The surface this antibody Fv covers is a helix, the loop and strand that follow it, and a few neighboring side chains on a stress-response A/B barrel domain-containing protein from Dictyostelia. The patch is polar and charged around the helix and more hydrophobic toward the strand.

Target sequence: MSEQSLEHILFMQIKEDTSDTDIKRLTDCMEELKQLPGVLNISFGRNFSDRSGGYNWGYRVLFEKKSDLDFYGPHPIHEKLKAILNEVKSGPPLVCDYLVPKFPFNKY

Starting Fv: VH: QVQLVQSGAEVKKPGASVKVSCKAFGYTFTKYNIHWVRQAPGQGLEWVGWITQSGRTAKYAQKFQGRVTMTRDTSISTAYMELSRLRSDDTAVYYCARAVDEGSSEYLDVWGQGTMVTVSS VL: DIQMTQSPSSVSASVGDRVTIACRASQDILFFLNWYQQRPGKAPQLLIYAASNLQSGVPSRFSGSGSGTDFTLTINSLQPEDFATYYCQQNKRTPYTFGGGTKLEIK

Predicted complex (target, then binder):
Amino acid sequence: MSEQSLEHILFMQIKEDTSDTDIKRLTDCMEELKQLPGVLNISFGRNFSDRSGGYNWGYRVLFEKKSDLDFYGPHPIHEKLKAILNEVKSGPPLVCDYLVPKFPFNKY
Amino acid sequence: QVQLVQSGAEVKKPGASVKVSCKAFGYTFTKYNIHWVRQAPGQGLEWVGWITQSGRTAKYAQKFQGRVTMTRDTSISTAYMELSRLRSDDTAVYYCARAVDEGSSEYLDVWGQGTMVTVSS
Amino acid sequence: DIQMTQSPSSVSASVGDRVTIACRASQDILFFLNWYQQRPGKAPQLLIYAASNLQSGVPSRFSGSGSGTDFTLTINSLQPEDFATYYCQQNKRTPYTFGGGTKLEIK
């Protein structure tokens, strides 16, 4: 069994004229995704760095273990998220996946 | 086997419209975007546009904006490109292609056989 | 729009030769660059995606390199089936434009 968690990070290119309604569709879907087994945290926000290279949103999922990505990837809720992203993207995302030690605050 | 099969060749007069179909086989149609690319005789490839996997959004190269409409019918796994107000320089082979968009660059891994559209008076 | 410029427009070579084809983007496209091969009378076929990754089934004599604005397709030890036209395509931002093509002819 792996003792490591997975950081799943995307830098996204989202059209600047994307409506608040479409952003809400994304965030509602992400709230559903938080309920999946092995999903420890999801964050999504505007990238305000002046070194963004046109990647104007960040998306992060922390998984309890690497194999949780295998369940998350094909899940119908994730497919719904991808379909919404295809409607609003201006180009493909950059993806950064890496393993980290388990959360030290799980002391119960 | 994964493939895209396009409708047959078309001969049209200037001012007419053409609608090319692209039927998918061997994969889950609704998981992939469809792009359209054309090639005039003896010329290079030209990106016409794409339609999202849901069919809700299409994006077109500027020179086609207002004359092209891309749609899809998921019940029969078929994508369509309609080009209106045809003129002689629209004579080309029109390809559909499916795009891979799973965390890598969006690239066209499966292409249809092409549909020749000839516009002549 | 991002303009893609290929050079040369054509090249003559012999079986066994090493050939390089250049592709230049009008602005920084990172690694969002694909290469396609088109044999006469056929639809294009994907060779390389994300600048340097070989598509499944593509012979290892093909390689891609570059990032930013300057990219290269290399064919080591040219084979008879490699005589075709080669296109680069950027997919950093729509419209996903192609280069003008490079026709590789047998000498």
């Amino acid at each position: 069994m792996s003792e490591q968690s997975l950081e799943h990070i995307l830098f996204m290119q989202i059209k600047e004229d994307t409506s608040d309604t479409d952003i809400k569709r994304l965030t509602d879907c992400m709230e559903e995704l938080k309920q999946l087994p092995g999903v420890l945290n999801i964050s999504f926000g505007r990238n305000f760095s002046d070194r963004s290279g046109g990647y104007n949103w960040g998306y992060r999922v922390l998984f309890e273990k690497k194999s949780d990505l295998d369940f998350y990837g094909p899940h119908p809720i994730h497919e719904k998220l991808k379909a919404i992203l295809n409607e609003v993207k201006s180009g493909p995302p950059l993806v950064c996946d890496y393993l980290v030690p388990k959360f030290p605050f799980n002391k119960y | 086997q994964v493939q895209l099969v396009q409708s047959g060749a078309e001969v049209k007069k200037p001012g007419a419209s053409v609608k090319v179909s692209c039927k998918a086989f061997g994969y889950t149609f609704t998981k992939y975007n469809i792009h359209w690319v054309r090639q005039a005789p003896g010329q290079g490839l030209e990106w016409v546009g794409w339609i999202t996997q849901s069919g809700r959004t299409a994006k077109y190269a500027q020179k086609f904006q207002g004359r092209v409409t891309m749609t899809r019918d998921t019940s029969i796994s078929t994508a369509y490109m309609e080009l209106s107000r045809l003129r002689s320089d629209d004579t080309a082979v029109y390809y559909c292609a499916r795009a891979v968009d799973e965390g890598s660059s969006e690239y066209l891994d499966v292409w249809g056989q092409g549909t020749m559209v000839t516009v002549s008076s | 729009d991002i303009q893609m410029t290929q050079s040369p427009s054509s090249v003559s070579a012999s079986v066994g030769d090493r050939v390089t084809i250049a592709c230049r983007a009008s602005q920084d496209i990172l690694f969002f660059l694909n290469w396609y091969q088109q044999r006469p009378g056929k639809a294009p076929q994907l060779l390389i995606y994300a600048a340097s990754n070989l598509q499944s089934g593509v012979p290892s004599r093909f390689s891609g390199s570059g990032s930013g604005t300057d990219f290269t397709l290399t064919i080591n030890s040219l084979q008879p089936e490699d005589f075709a036209t080669y296109y680069c395509q950027q997919n950093k931002r729509t419209p996903y434009t192609f280069g003008g093509g490079t026709k590789l002819e047998i000498k």

H: and L: mark the binder's heavy and light chains, and unprefixed residues belong to the target. Numbering runs sequentially along each chain rather than following an antibody scheme. All structures and outcomes here are predictions of interface quality, and none has been checked by experiment.

At the start, CDR-H2 lies against N86 and E87, H:E106 pairs with K89, and CDR-L1 covers Y55, P92 and L94. Each mutant is made from and compared with the template, meaning the best design so far.

The first mutant is L:K92→R + L:R93→L, in CDR-L3. The lysine rests on Y55 and hydrogen-bonds to Q13 through its backbone, while the arginine grazes Q13 and S90. The pair scores level with the template, which stays. L:R92 trades the lysine's contacts for a hydrogen bond to the G53 backbone, apparently an even exchange, and L:L93 remains peripheral.

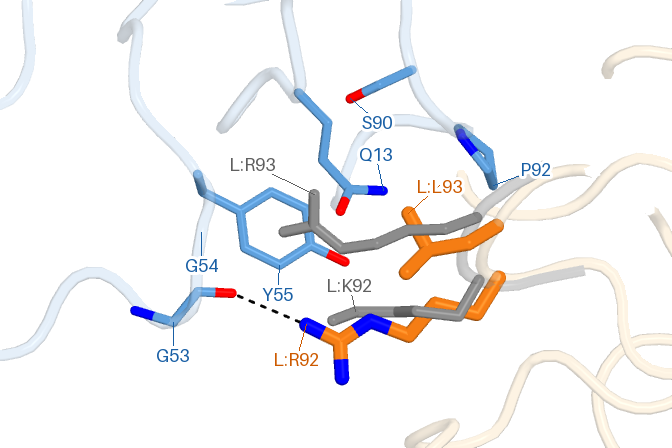
L:K92→R + L:R93→L near Q13, G53, Y55 and S90, with old side chains gray, new ones orange and target residues blue. Throughout, dashed lines are the polar contacts of just the one model drawn; the description keeps to bonds found in a majority of the models.

H:W50→S + H:T52→R changes CDR-H2, where the tryptophan leans on K89 and the threonine sits against N86 and E87, hydrogen-bonding to the latter. The result is a large predicted loss. The Fv cannot be placed reliably on the target. Arginine may be too bulky so close to the helix, but the two mutations are not separated.

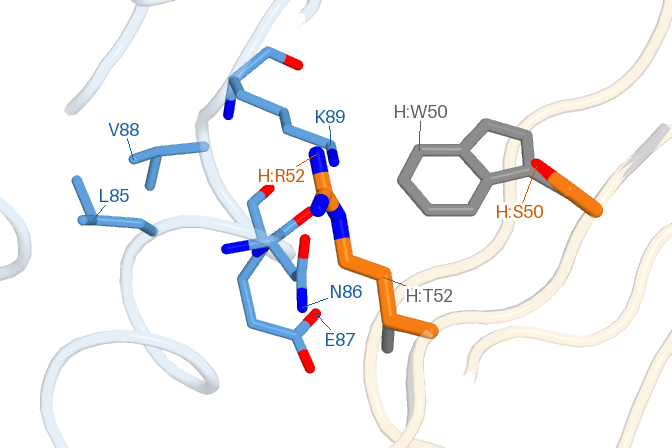
H:W50→S + H:T52→R laid onto the template's pose, beside N86, E87 and K89.

H:S104→D puts an acid at a CDR-H3 position that only brushes P92. The prediction hardly moves, and serine stays. Aspartate makes the same glancing contact, so its charge seems to find no partner.

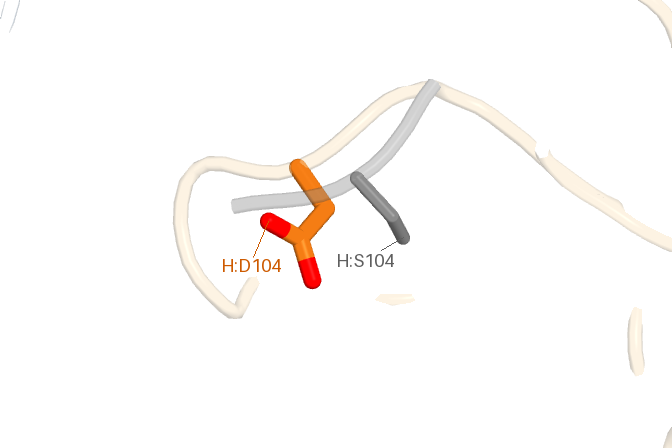
H:S104→D, with no target residue near enough to draw.

In H:D101→E + L:T94→S, the CDR-H3 aspartate starts in faint contact with N86 and K89, and the CDR-L3 threonine with S90. This mutant roughly ties with the template and is set aside. The longer glutamate reaches K89 for a salt bridge, L:S94 still skims S90, and H:S104 bonds to the backbone of P93 and V95. The contacts do not explain why these additions bring no benefit.

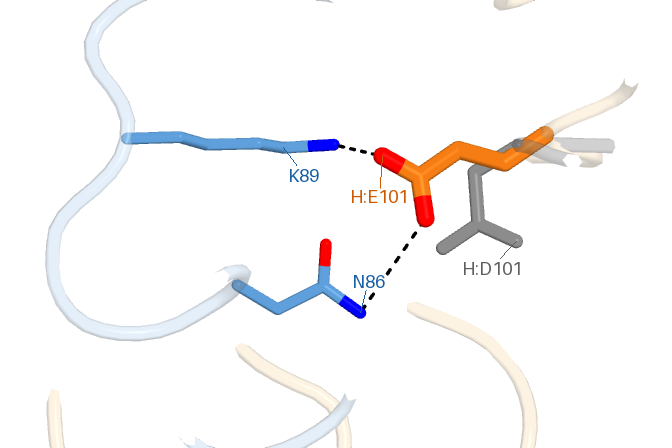
H:D101→E with N86 and K89.

H:T52→N + H:T57→V replaces two CDR-H2 threonines that both touch and hydrogen-bond to E87, with H:T52 also against N86. It scores far below the template. No dependable bound arrangement emerges, plausibly because both hydroxyls beside the E87 carboxylate disappear at once.

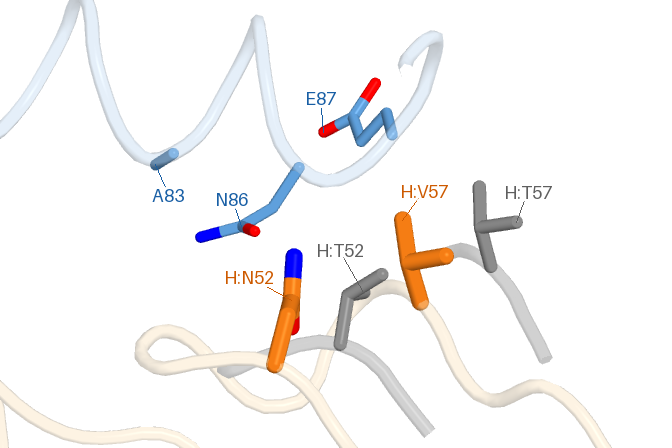
H:T52→N + H:T57→V alongside A83, N86 and E87.

H:T52→N alone changes just the threonine lying against N86 and E87. It is a poorer predicted binder than the template, though by less than the double mutant. Its placement is again uncertain. Asparagine can hydrogen-bond too, so threonine's compact, branched shape is probably what suits this spot.

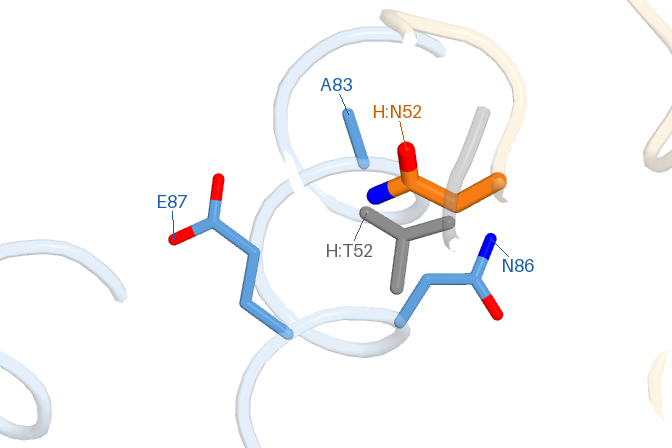
H:T52→N next to A83, N86 and E87.

Farther along CDR-H2, H:K59→H replaces a lysine with no lasting target contact. It comes out ahead in the prediction and becomes the template. Histidine hydrogen-bonds to the N86 backbone, H:W50 settles against N86, H:R56 forms a salt bridge with E87, and H:S104 bonds to the P93 backbone. Meanwhile H:T52 and H:T57 lose their hydrogen bonds to E87. Removing a positive charge near K15 and K89 may let the loop seat more comfortably.

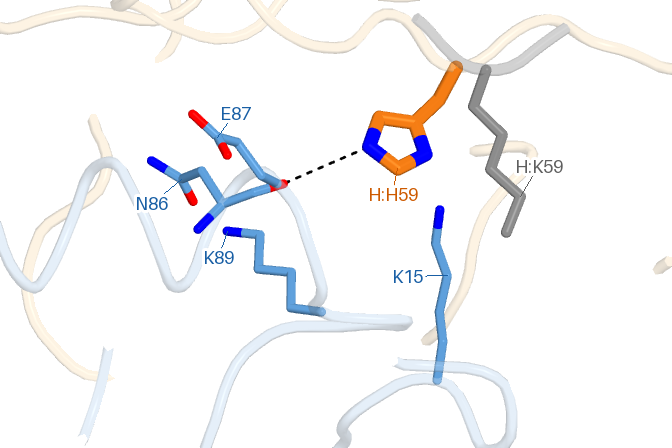
H:K59→H among K15, N86, E87 and K89.

L:K92→R now appears by itself, at the lysine that contacts Q13 and Y55. There is no appreciable predicted change, and lysine is retained. Arginine keeps the backbone bond to Q13 and, along with L:R93, bonds to the G53 backbone. Giving up the packing against Y55 may cancel that out.

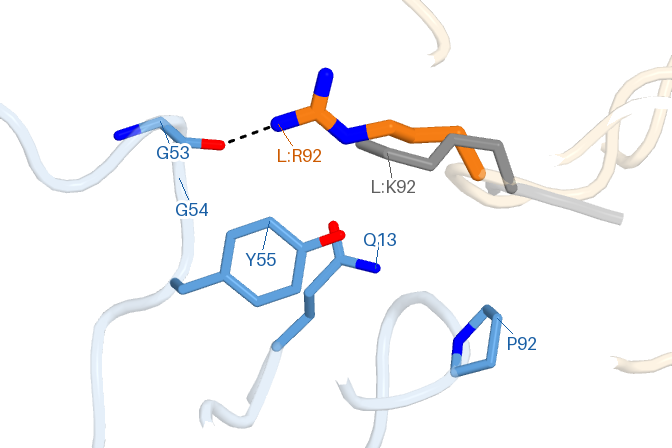
L:K92→R with Q13, G53, Y55 and P92.

H:R56→E + L:L30→F alters both ends of the site. The CDR-H2 arginine makes salt bridges with D22 and E87 despite lying near R25, and the CDR-L1 leucine touches L94. The pair is predicted to destabilize the complex. L:F30 covers Y55 and L94, but H:E56 faces the like-charged E87, and H:S104 loses its bonds to P93 and V95. The charge reversal is the likelier cause, though it is not isolated.

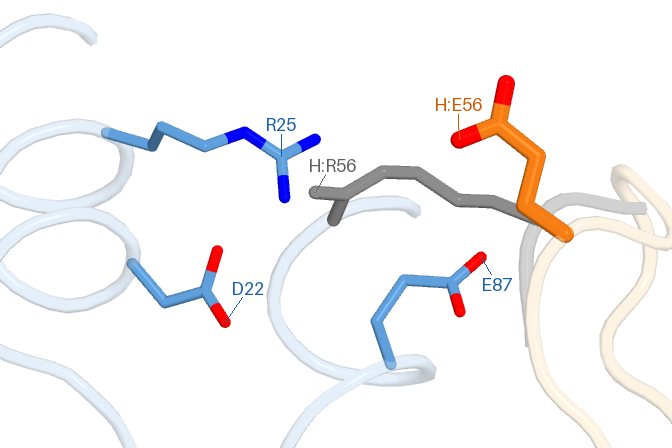
H:R56→E with D22, R25 and E87.

Next is H:T57→V + L:R93→N. In this template the threonine only rests against E87, and the arginine hydrogen-bonds to Q13. The mutant is a predicted gain, and both mutations carry forward. Valine keeps the E87 contact, asparagine bonds to Q13 and the S90 backbone, and L:K92 adds a bond to Q13. The short amide may fit that loop better, while valine is probably affordable because the threonine hydroxyl is no longer bonded to E87.

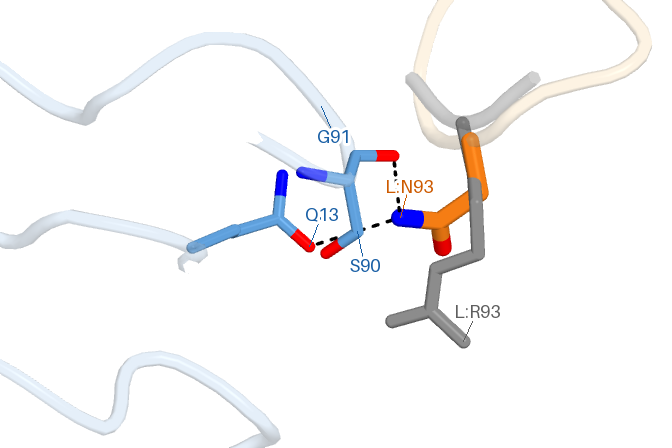
L:R93→N beside Q13, S90 and G91.

H:H59→Q + L:L30→W swaps the histidine bonded to the N86 backbone and the leucine now lying on Y55 and L94. It comes out far behind in the prediction. Glutamine merely skims K15 and K89, tryptophan keeps the leucine's partners, and H:S104 lets go of P93 and V95. That last effect accompanies both aromatic replacements of L:L30, hinting that bulk there shifts the Fv, although losing the histidine could also matter.

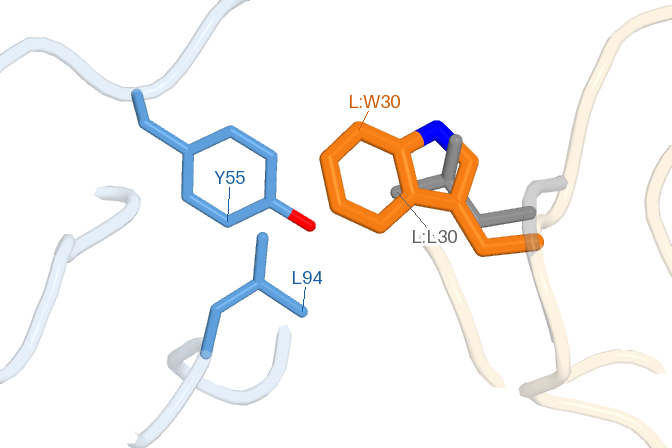
L:L30→W against Y55 and L94.

L:T94→M lengthens a side chain in marginal contact with S90. It scores above the template and takes its place. Methionine reaches K89 as well as S90, but only lightly. It may cover a little more of the loop, though such faint contacts do not really explain the result.

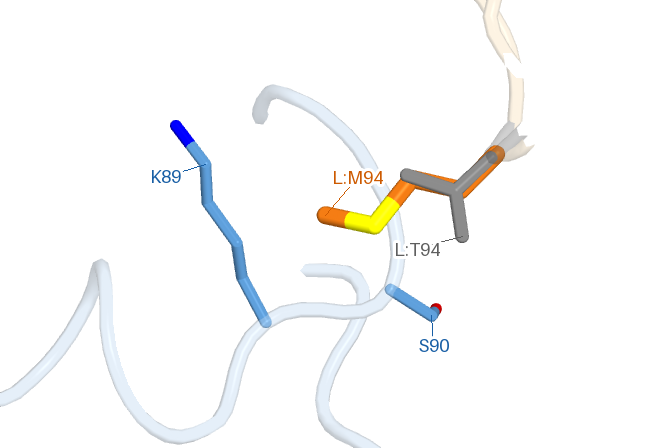
L:T94→M near K89 and S90.

H:T52→N + L:F32→I changes the threonine on N86 and E87 together with the CDR-L1 ring lying over P92 and L94. This is a much poorer predicted binder. Asparagine only grazes A83 and N86, and isoleucine leaves the ring's partners for a slight touch on Y55. H:Q53, H:H59 and H:D101 also lose contacts, with A83, K15 and N86 respectively, while H:S104 and L:K92 find new ones. Both ends of the site seem to loosen, but H:T52→N is already unfavorable alone, so the ring's share is unknown.

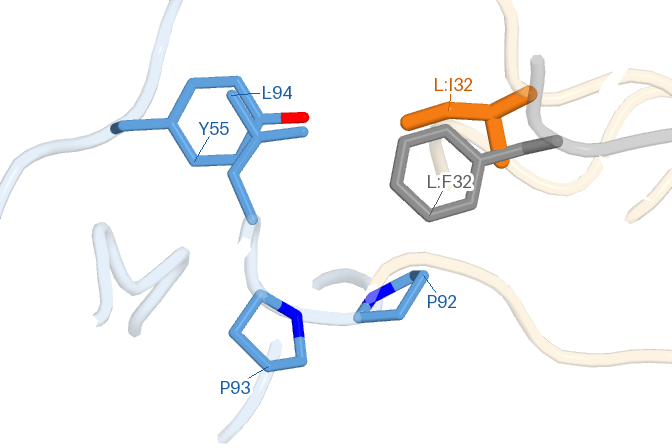
L:F32→I with Y55, P92, P93 and L94.

In H:S54→I + L:N93→S, the CDR-H2 serine sits at the fringe of E87, and the asparagine bonds to Q13 and the S90 backbone. A predicted loss follows. Isoleucine finds no stable partner, L:S93 makes neither of those bonds, and the links from H:D101 to K89 and from H:S104 to P93 vanish. Serine is probably too short to span Q13 and S90, though the isoleucine may contribute.

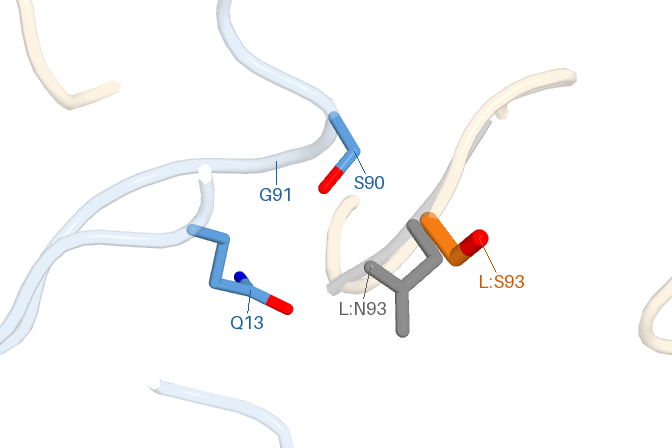
L:N93→S with Q13, S90 and G91.

H:W50→Q + H:S105→K removes the tryptophan packed against N86 and K89 and changes a CDR-H3 serine that makes no persistent contact. The pair is predicted to stabilize the complex and is kept. Glutamine only brushes N86 and lysine stays off the target. Around them, H:N33 closes onto N86, H:S54 bonds to E87, and H:H59 switches from the N86 backbone to that of E87. Dropping the bulky ring may let its neighbors fit the helix better, but neither mutation is tested alone.

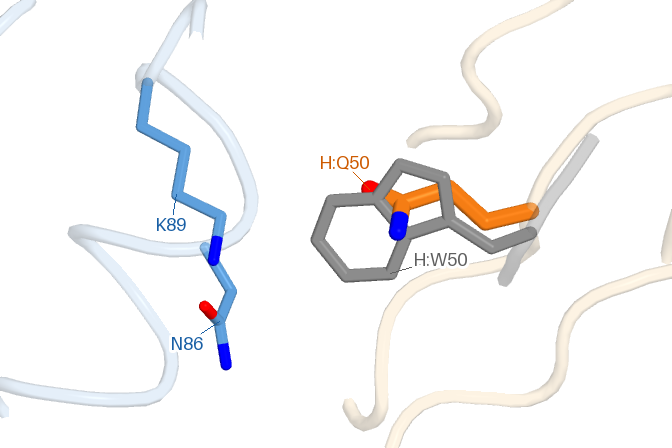
H:W50→Q beside N86 and K89.

L:Y96→R replaces a CDR-L3 tyrosine lightly touching K89, G91 and P92. It scores below the template. Arginine just reaches S90, and although L:L30 picks up Y55, H:T52 loses N86 and H:H59 loses E87. A positive charge near K89, or the loss of a ring that typically sits between the variable domains, could be disturbing the heavy chain.

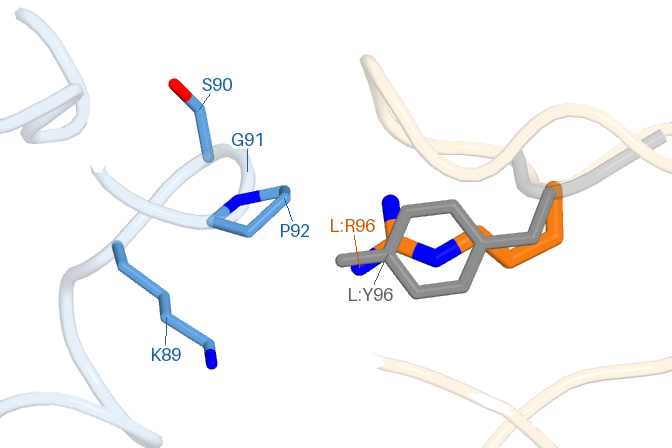
L:Y96→R along K89, S90, G91 and P92.

H:H59→D changes a histidine that now lies against E87 and hydrogen-bonds to its backbone and to K15. The predicted outcome is about even, so histidine remains. Aspartate forms a salt bridge with K15, which probably offsets the lost E87 contacts, and L:M94 shifts from K89 to S90.

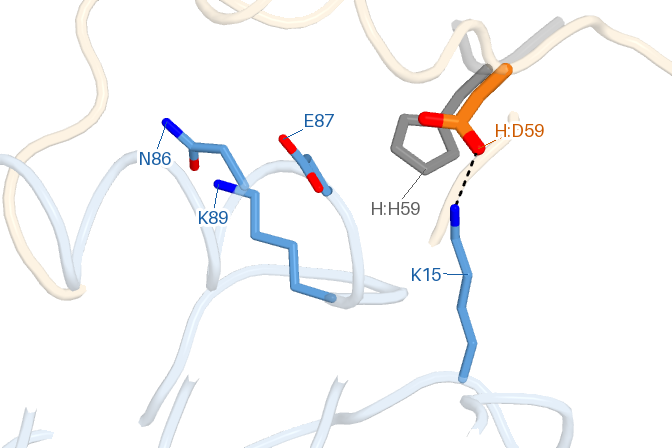
H:H59→D with K15, N86, E87 and K89.

H:A99→N + L:N91→V combines a CDR-H3 position without regular target contact and a CDR-L3 position at the edge of P92. The mutant is a better predicted binder and becomes the template. Neither new residue adds a direct contact, but the H:K31 backbone bonds to K82, H:D101 forms a salt bridge with K82, and H:E106 packs against P92. The effect looks indirect, perhaps a repositioning of CDR-H3, and cannot be assigned to either mutation.

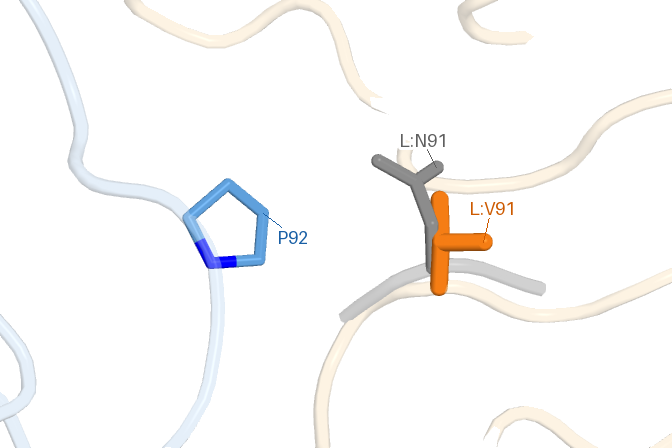
L:N91→V next to P92.

That template is the best of the series and scores far above the start in the prediction. It carries H:W50→Q + H:T57→V + H:K59→H + H:A99→N + H:S105→K + L:N91→V + L:R93→N + L:T94→M.

Final Fv: VH: QVQLVQSGAEVKKPGASVKVSCKAFGYTFTKYNIHWVRQAPGQGLEWVGQITQSGRVAHYAQKFQGRVTMTRDTSISTAYMELSRLRSDDTAVYYCARNVDEGSKEYLDVWGQGTMVTVSS VL: DIQMTQSPSSVSASVGDRVTIACRASQDILFFLNWYQQRPGKAPQLLIYAASNLQSGVPSRFSGSGSGTDFTLTINSLQPEDFATYYCQQVKNMPYTFGGGTKLEIK

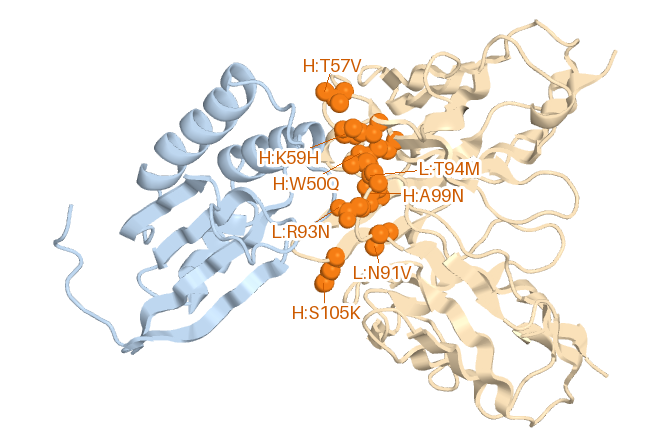
The whole final complex, with the target pale blue, the binder pale orange and side chains that differ from the start as orange spheres.

Against this target, the predictions favor mostly compact, polar side chains around N86 and E87: H:T52 especially, supported by H:N33, H:Q53 and H:S54. Charges do best when they complement the surface, with H:R56 at E87, H:D101 between K82 and K89, and H:E106 at K89. Near K15, heavy position 59 accepts histidine or aspartate, and lysine is less suitable.

On the light chain, the favored arrangement keeps hydrophobic L:L30, L:F31 and L:F32 over Y55, P92 and L94, with L:K92 and the amide of L:N93 at Q13 and L:M94 along S90. The clearest things to avoid are asparagine in place of H:T52 and arginine in place of L:Y96. Paired mutations also argue, less directly, against an acid at H:R56, an aromatic at L:L30, or shrinking L:F32 or L:N93. An added hydrogen bond or salt bridge often leaves the prediction unchanged, so judge a mutation by how the neighboring loops sit as well as by what the new side chain touches.